The binder, a nanobody, covers a patch of helix, strand and loop on the NTF2-related export protein from Tylenchoidea, where leucines lie among charged side chains. Every structure and outcome here is a prediction model's reading of the interface, with no laboratory measurement behind it.

Target: MSSSISSKVKLDQEVCADADKLVRLYTELADLRRNKIINLYSSNGPQLIWNGNCYSGLTEIGSFWDNLPSTQHEVICLDAHRIDPTSDDMSIVVLSMGKVTIGGLTHAYNQSLVLILEDGTYKVKSDTYRLMD

Starting nanobody: QVQLQESGGGLVQAGGSLRLSCAVSGSLSSTYRLGWYRQAPGKQREFVASILSSGIINYRDSVKGRFTISRDNAKNTVYLQMNSLKPEDTAVYYCNAGPPIVNDDDLLPSYWGQGTQVTVSS

A model of the two together, with the target as the first chain:
């Protein structure tokens, strides 16, 4: 299994750059400014699935983040592409993986994000996050 | 130092048209989006239209089909063509430039113009 980002996202290099910026901001907020991470999520029905546990809407997602122990993320690789480049739906799928230290224990993790263009900027509509033990 | 300067506002009758311009001076990141926001008296500032560096365009639902955003990279200018204007479009229109993720100045700073007044009379 290749760690390289798929070459099909080369045609829209700015989509990959936008996804990279969002993931970098995501990990910064999760690790250093936890009270602000909720601002990355869509205001219109966002979902977080964390290790199979589902949190729906900003209130539940915010409570999840507030109660999660401190984290330290290291992103190792990232792939991103538009879901449908022929549609006026500007949604992006992001696959991200790396290592996270939670409560002093280091895990590999995988994350899938769906980003939507909402009021002029990309927001997280769907966030699926899995620790790989 | 990046500066944004809007122009083209004014008074127009309902059904009329205006074209707003935003001149960008200084060195702006090539990945930044350019956009238009508006604020009516007593209301919060609201999104109108944006154009990403990739060319992807996004509109507020209430202006789709009536407003058109465009950019001229040679002149470093972004435009908002406003057709079929309604009294509800009356507001101060602001040009904005910032990262294409999250519009929250506490998270990622952006640049704002001083605004141009658009007044649509019935």
């Amino acid at each position: 299994m290749s760690s390289s980002i798929s070459s099909k996202v080369k045609l829209d290099q700015e989509v990959c750059a936008d996804a990279d910026k969002l993931v970098r901001l995501y990990t910064e907020l999760a690790d250093l400014r936890r009270n602000k991470i909720i601002n990355l999520y869509s205001s219109n029905g966002p979902q977080l699935i964390w290790n199979g546990n589902c949190y729906s809407g900003l209130t539940e997602i915010g409570s999840f983040w507030d109660n999660l122990p401190s984290t330290q993320h290291e992103v190792i690789c990232l792939d991103a592409h538009r879901i449908d480049p022929t549609s006026d739906d500007m949604s992006i799928v992001v696959l991200s993986m790396g290592k996270v230290t939670i409560g002093g224990l280091t895990h590999a993790y995988n994350q899938s994000l769906v980003l939507i263009l909402e009021d002029g900027t990309y927001k997280v509509k769907s966030d699926t996050y899995r620790l790989m033990d | 130092q990046v500066q944004l300067q809007e122009s083209g506002g004014g008074l127009v009758q309902a059904g009329g048209s205006l074209r707003l311009s935003c001149a960008v001076s200084g060195s702006l990141s090539s990945t930044y989006r350019l956009g238009w926001y508006r604020q009516a008296p007593g209301k919060q500032r609201e999104f109108v239209a944006s154009i990403l560096s990739s060319g992807i365009i996004n509109y507020r639902d209430s202006v789709k089909g009536r407003f058109t955003i465009s950019r001229d990279n040679a002149k470093n200018t972004v435009y908002l063509q406003m057709n079929s204007l309604k009294p509800e479009d009356t507001a101060v229109y602001y040009c904005n430039a910032g990262p294409p993720i999250v519009n929250d100045d506490d998270l990622l700073p952006s640049y704002w113009g001083q605004g141009t007044q658009v007044t649509v009379s019935s």

Numbering runs sequentially along each chain, without an antibody scheme. Replaced residues belong to the binder, and the partners they touch belong to the target. Each variant is built on and compared with the template, the best design so far.

## Positions 101 and 106

I101→V and D106→S change CDR3. I101 rests against K21, L22 and L25, while D106 forms a salt bridge with K36 and a backbone hydrogen bond to target R33.

The pair is expected to enhance affinity and enters the template. Valine keeps K21 and L22, serine keeps the backbone bond, and binder T31 gains contact with E14. Smaller side chains may let the loop settle, though neither is tested alone.

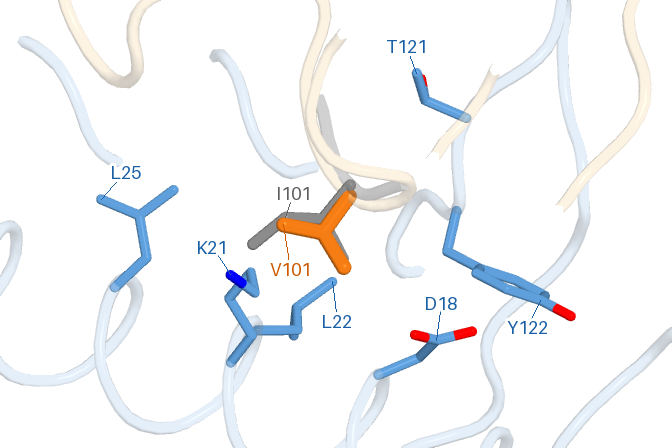
I101→V near target K21, L22 and L25, with the old side chain gray, the new one orange and target residues blue. Here and below, any dashes link polar atoms that lie close in one sampled model; the text counts only contacts that most of the models share.

## Positions 52 and 108

L52→P in CDR2 and L108→I in CDR3 replace leucines lying against Y122 and L25, respectively.

Predicted affinity drops sharply, and the binder cannot be placed reliably. Proline restricts the backbone and isoleucine branches close to it, so either could distort its loop.

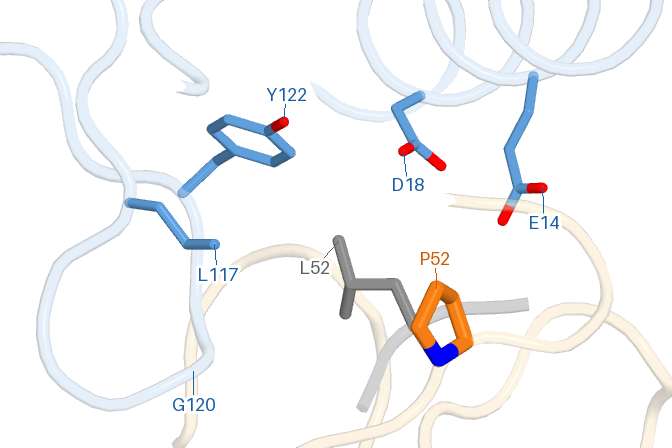
L52→P near target L117 and Y122.

## Positions 31, 100 and 106

T31→H, P100→Y and S106→K come together. T31, in CDR1, touches E14 and hydrogen-bonds to D18. P100 meets D18 and bonds backbone to backbone with Y122, while S106 holds target R33.

A large reduction in affinity is expected. Histidine turns to K21 and tyrosine keeps proline's partners, but lysine finds none, perhaps repelled by target R33 and K36. Binder L52 and S53 also lose their contacts.

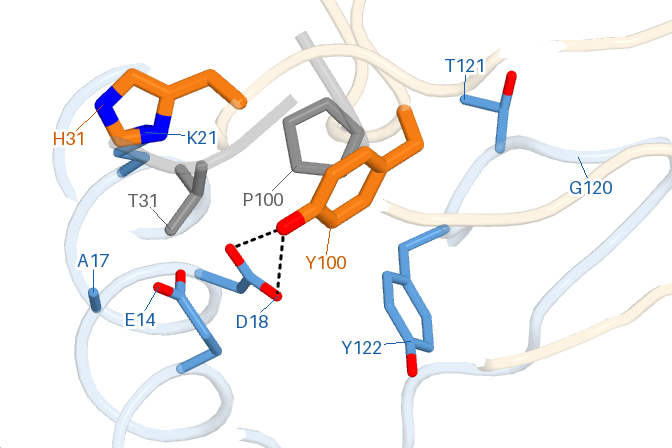
P100→Y and T31→H near target D18, K21 and Y122.

## Position 103

N103→V replaces a CDR3 asparagine that only grazes T121.

This alone is expected to reduce affinity greatly, leaving no dependable binding geometry. So faint a contact explains little; asparagine may support the loop's shape.

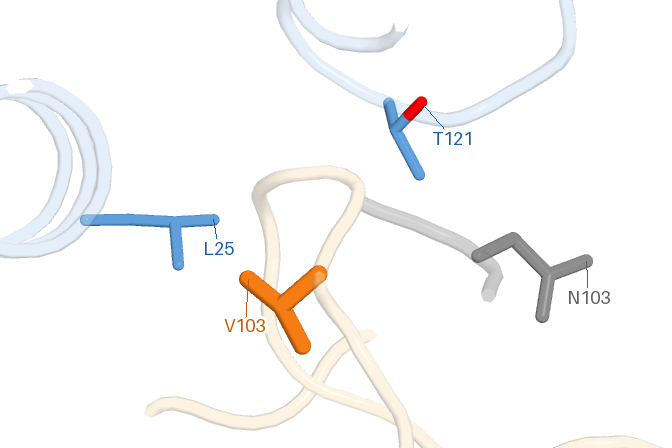
N103→V, overlaid on the template's pose, near target L25 and T121.

## Position 104

D104→E lengthens a CDR3 side chain that currently just brushes N39.

Although the charge is preserved, computed affinity falls steeply and the binder's placement becomes uncertain. The position may need aspartate's short reach as well as its charge.

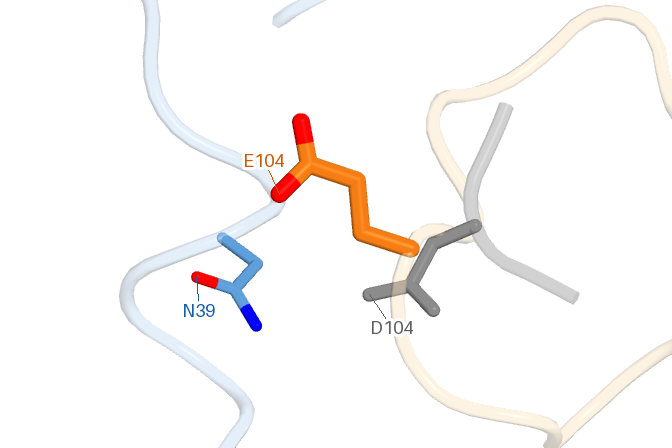
D104→E beside target N39.

## Positions 30, 53 and 101

S30→T, S53→L and V101→T span all three CDRs. S30 skims E14, S53 hydrogen-bonds to it, and V101 lies against K21 and L22.

The model expects much lower affinity and settles on no convincing complex. Leucine cannot supply serine's hydroxyl, and T101 brings polarity to a greasy contact; either could contribute.

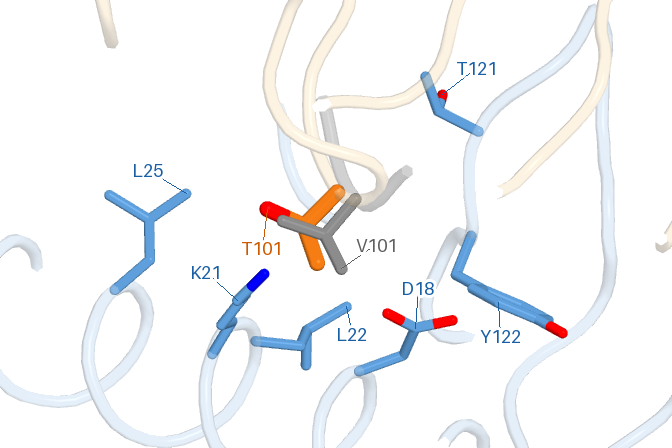
V101→T near target K21, L22 and L25.

## Position 102

V102→T swaps a methyl for a hydroxyl in a CDR3 residue touching L25.

Enhanced affinity is expected, and threonine joins the template. It retains L25 and adds a backbone hydrogen bond to T121, as does binder P100. Binder N103 now touches T121 and bonds to the D119 backbone. A polar group of similar shape probably helps seat the loop against the strand.

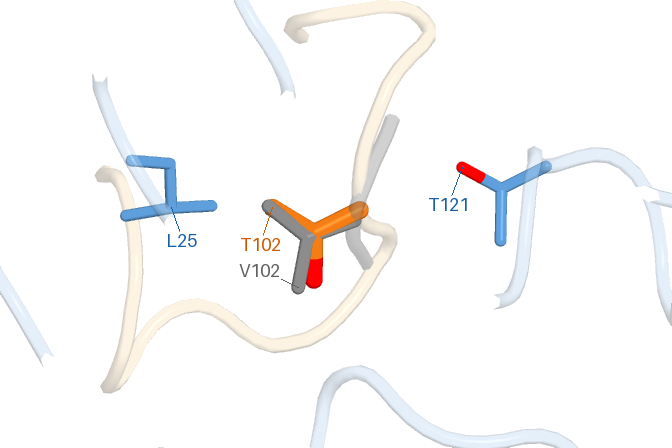
V102→T with target L25 and T121.

## Position 103 again

N103→S shortens the asparagine that now contacts D119 and T121.

The change is expected to reduce affinity severely, with no trustworthy pose emerging. Serine is polar, yet it fares as valine did, suggesting that the amide's reach or its influence on the loop matters.

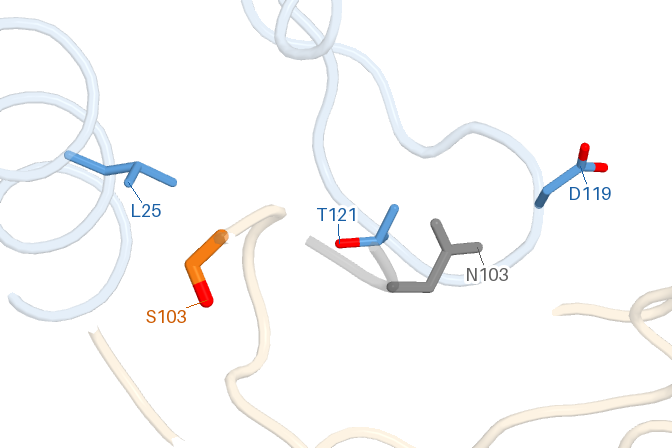
N103→S, overlaid on the template's pose, near target D119 and T121.

## Position 55

G55→Y adds a large ring to a CDR2 position with no stable target contact.

Modelled affinity is far lower, and the binding arrangement is unresolved. Contacts offer no explanation, but glycine may permit a turn or leave room that tyrosine cannot.

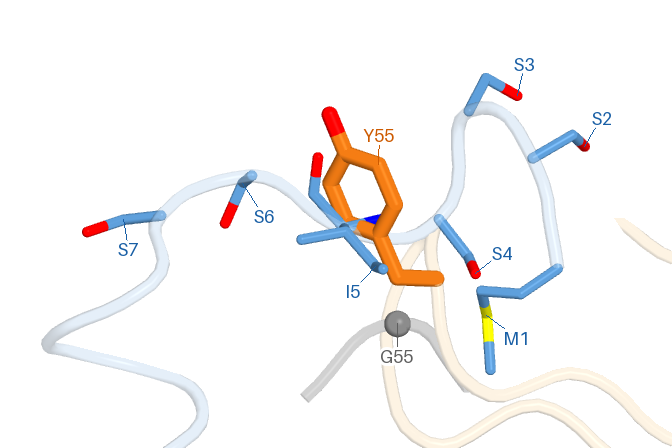
G55→Y, overlaid on the template's pose, with target M1 through S7.

## Positions 57, 58 and 99

I57→T and N58→Q in CDR2 accompany P99→D in CDR3. Only N58 has steady partners, touching L117 and G120 and bonding to the G120 backbone.

Together they are expected to enhance affinity, so all three are carried forward. The longer glutamine bonds to the backbones of L117, D119 and G120, D99 forms a salt bridge with K21, and T57 stays uninvolved. These gains plausibly outweigh the loss of the backbone bonds to T121, though the credit cannot be divided.

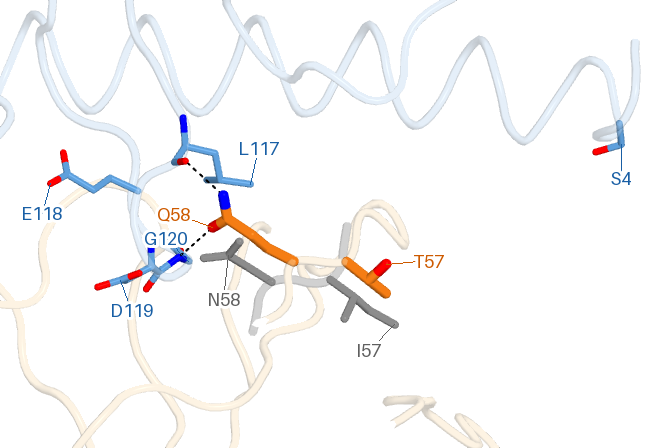
N58→Q and I57→T near target L117, D119 and G120.

## Positions 33 and 107

R33→H alters a CDR1 residue touching G120, and L107→I alters a CDR3 residue resting on L25, L29 and K36.

Affinity is expected to fall substantially. Isoleucine keeps the same partners and histidine bonds to the G120 backbone, but binder T31 loses E14 and D18. CDR1 may have shifted away from the helix.

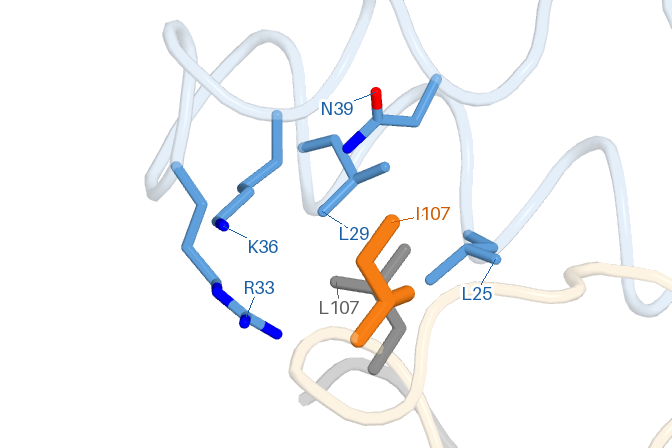
L107→I near target L25, L29 and K36.

## Position 56

I56→V trims a CDR2 side chain that contacts L11 and M90.

The expected effect is enhanced affinity, and the template takes on valine. It keeps only M90, but new hydrogen bonds link binder R33 to T121, binder S53 to K10 through the backbone, and binder N103 to K123. Less bulk may allow a closer overall fit.

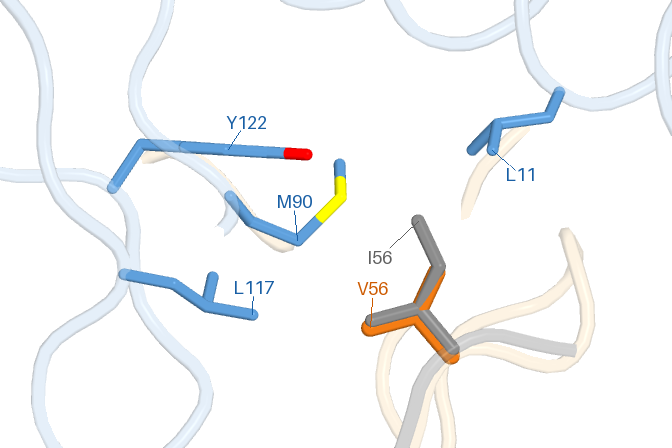
I56→V near target L11 and M90.

## Positions 33, 56 and 107

R33→Y, V56→W and L107→F introduce aromatic rings. Binder R33 touches G120 and bonds to T121, V56 meets M90, and L107 lies on L29 and K36.

The prediction is a steep reduction in affinity, with no credible docked arrangement. Crowding is plausible, but no single ring can be blamed.

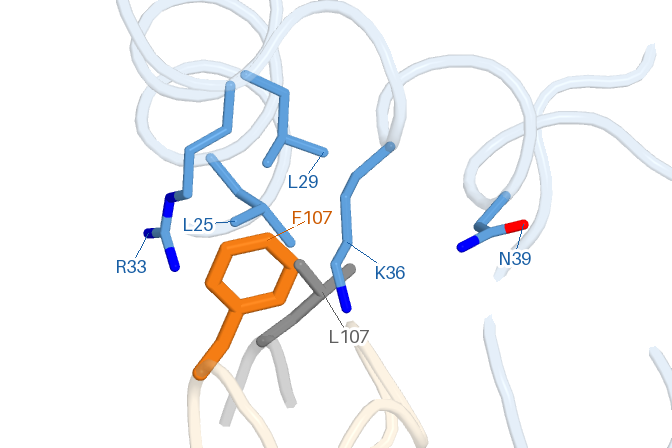
L107→F near target L29 and K36.

## Positions 52 and 104

L52→S and D104→W replace a leucine touching L117 and Y122 and an aspartate that now forms a salt bridge with K36 and a hydrogen bond to N39.

This combination is expected to reduce affinity markedly. Serine bonds to E14, and tryptophan spreads over L25, L29, N39 and L40. The new contacts apparently cannot repay the lost ones, which include those of binder T31 with E14 and D18.

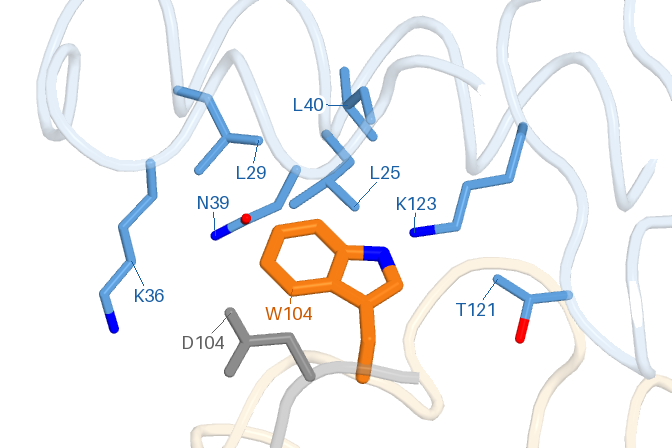
D104→W among target L25, L29, K36, N39 and L40.

## Position 104 again

D104→M exchanges the partner of K36 and N39 for a flexible, nonpolar chain.

Much weaker affinity is predicted. Methionine makes no lasting contact, and binder T31 again leaves E14 and D18. Taken with glutamate and tryptophan, this suggests a need for a short acidic group.

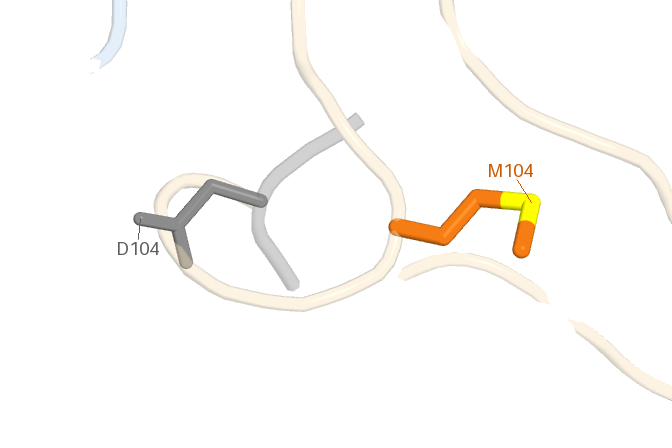
D104→M, with the template overlaid on the new pose and no target residue close enough to draw.

## Position 33

R33→S shortens the binder arginine that reaches G120 and T121.

On its own, this is expected to reduce affinity greatly. Serine has no steady partner, and binder T31 loses E14 and D18, as it did in the histidine variant. Arginine's long reach may help hold CDR1 in place.

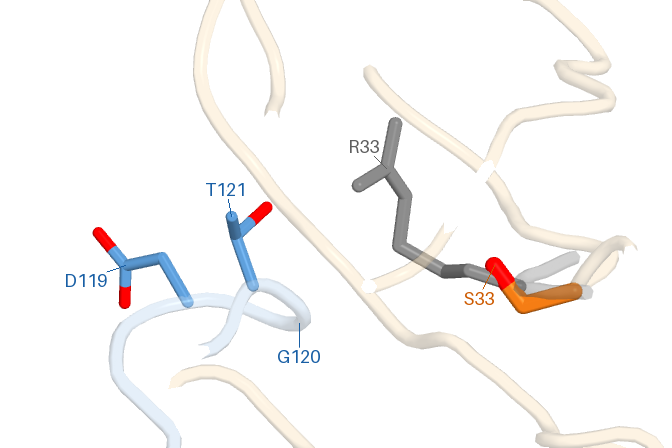
R33→S near target D119, G120 and T121.

## Positions 31 and 53

T31→D and S53→R add charges. T31 touches E14 and D18 and hydrogen-bonds to D18 and K21; S53 bonds to E14 and, through the backbone, to K10.

The pair is expected to reduce affinity, so the template stands. Arginine forms salt bridges with E14 and D18, but aspartate has no steady contact. Repulsion of D31 by those same acids may outweigh the gain.

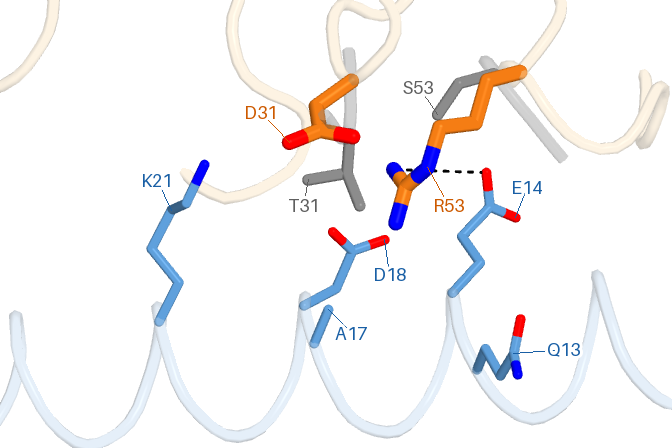
S53→R and T31→D near target E14, D18 and K21.

## What the target favors

The best design carries I56→V, I57→T, N58→Q, P99→D, I101→V, V102→T and D106→S. Its interface is modelled with confidence, and its affinity is expected to be far higher than at the start.

Final nanobody: QVQLQESGGGLVQAGGSLRLSCAVSGSLSSTYRLGWYRQAPGKQREFVASILSSGVTQYRDSVKGRFTISRDNAKNTVYLQMNSLKPEDTAVYYCNAGDPVTNDDSLLPSYWGQGTQVTVSS

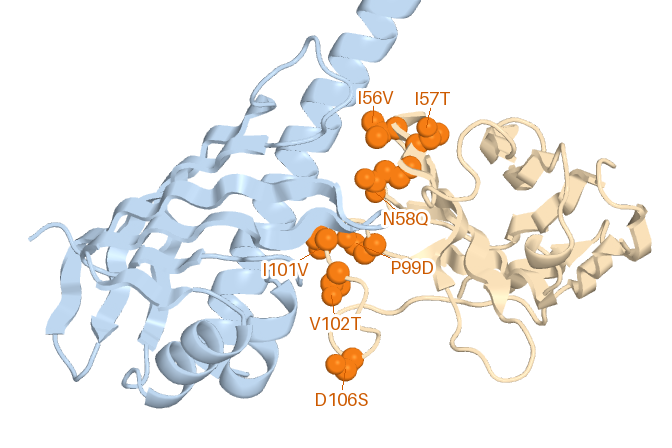
The final complex, with the target pale blue, the binder pale orange and the replaced side chains as orange spheres.

Along the target helix bearing E14, D18 and K21, the predictions favor small hydroxyl side chains at binder positions 31 and 53. Binder D99 pairs with K21, despite lying near the like-charged D18. Target L22, L25, L29 and M90 suit modest side chains: binder V101, T102, L107 and V56, respectively.

Across target L117 to K123, the preference is for hydrogen-bonding groups with enough reach, namely binder R33, Q58 and N103, supported by L52 and the backbone of P100. Target K36 and N39 favor aspartate at binder position 104, with S106 alongside.

The predictions argue most directly against replacing binder R33, G55, N103 or D104, since single changes there are expected to reduce affinity sharply. They also disfavor added aromatic bulk, mostly tested in combinations, and new local contacts that come at the cost of binder T31's hold on the helix.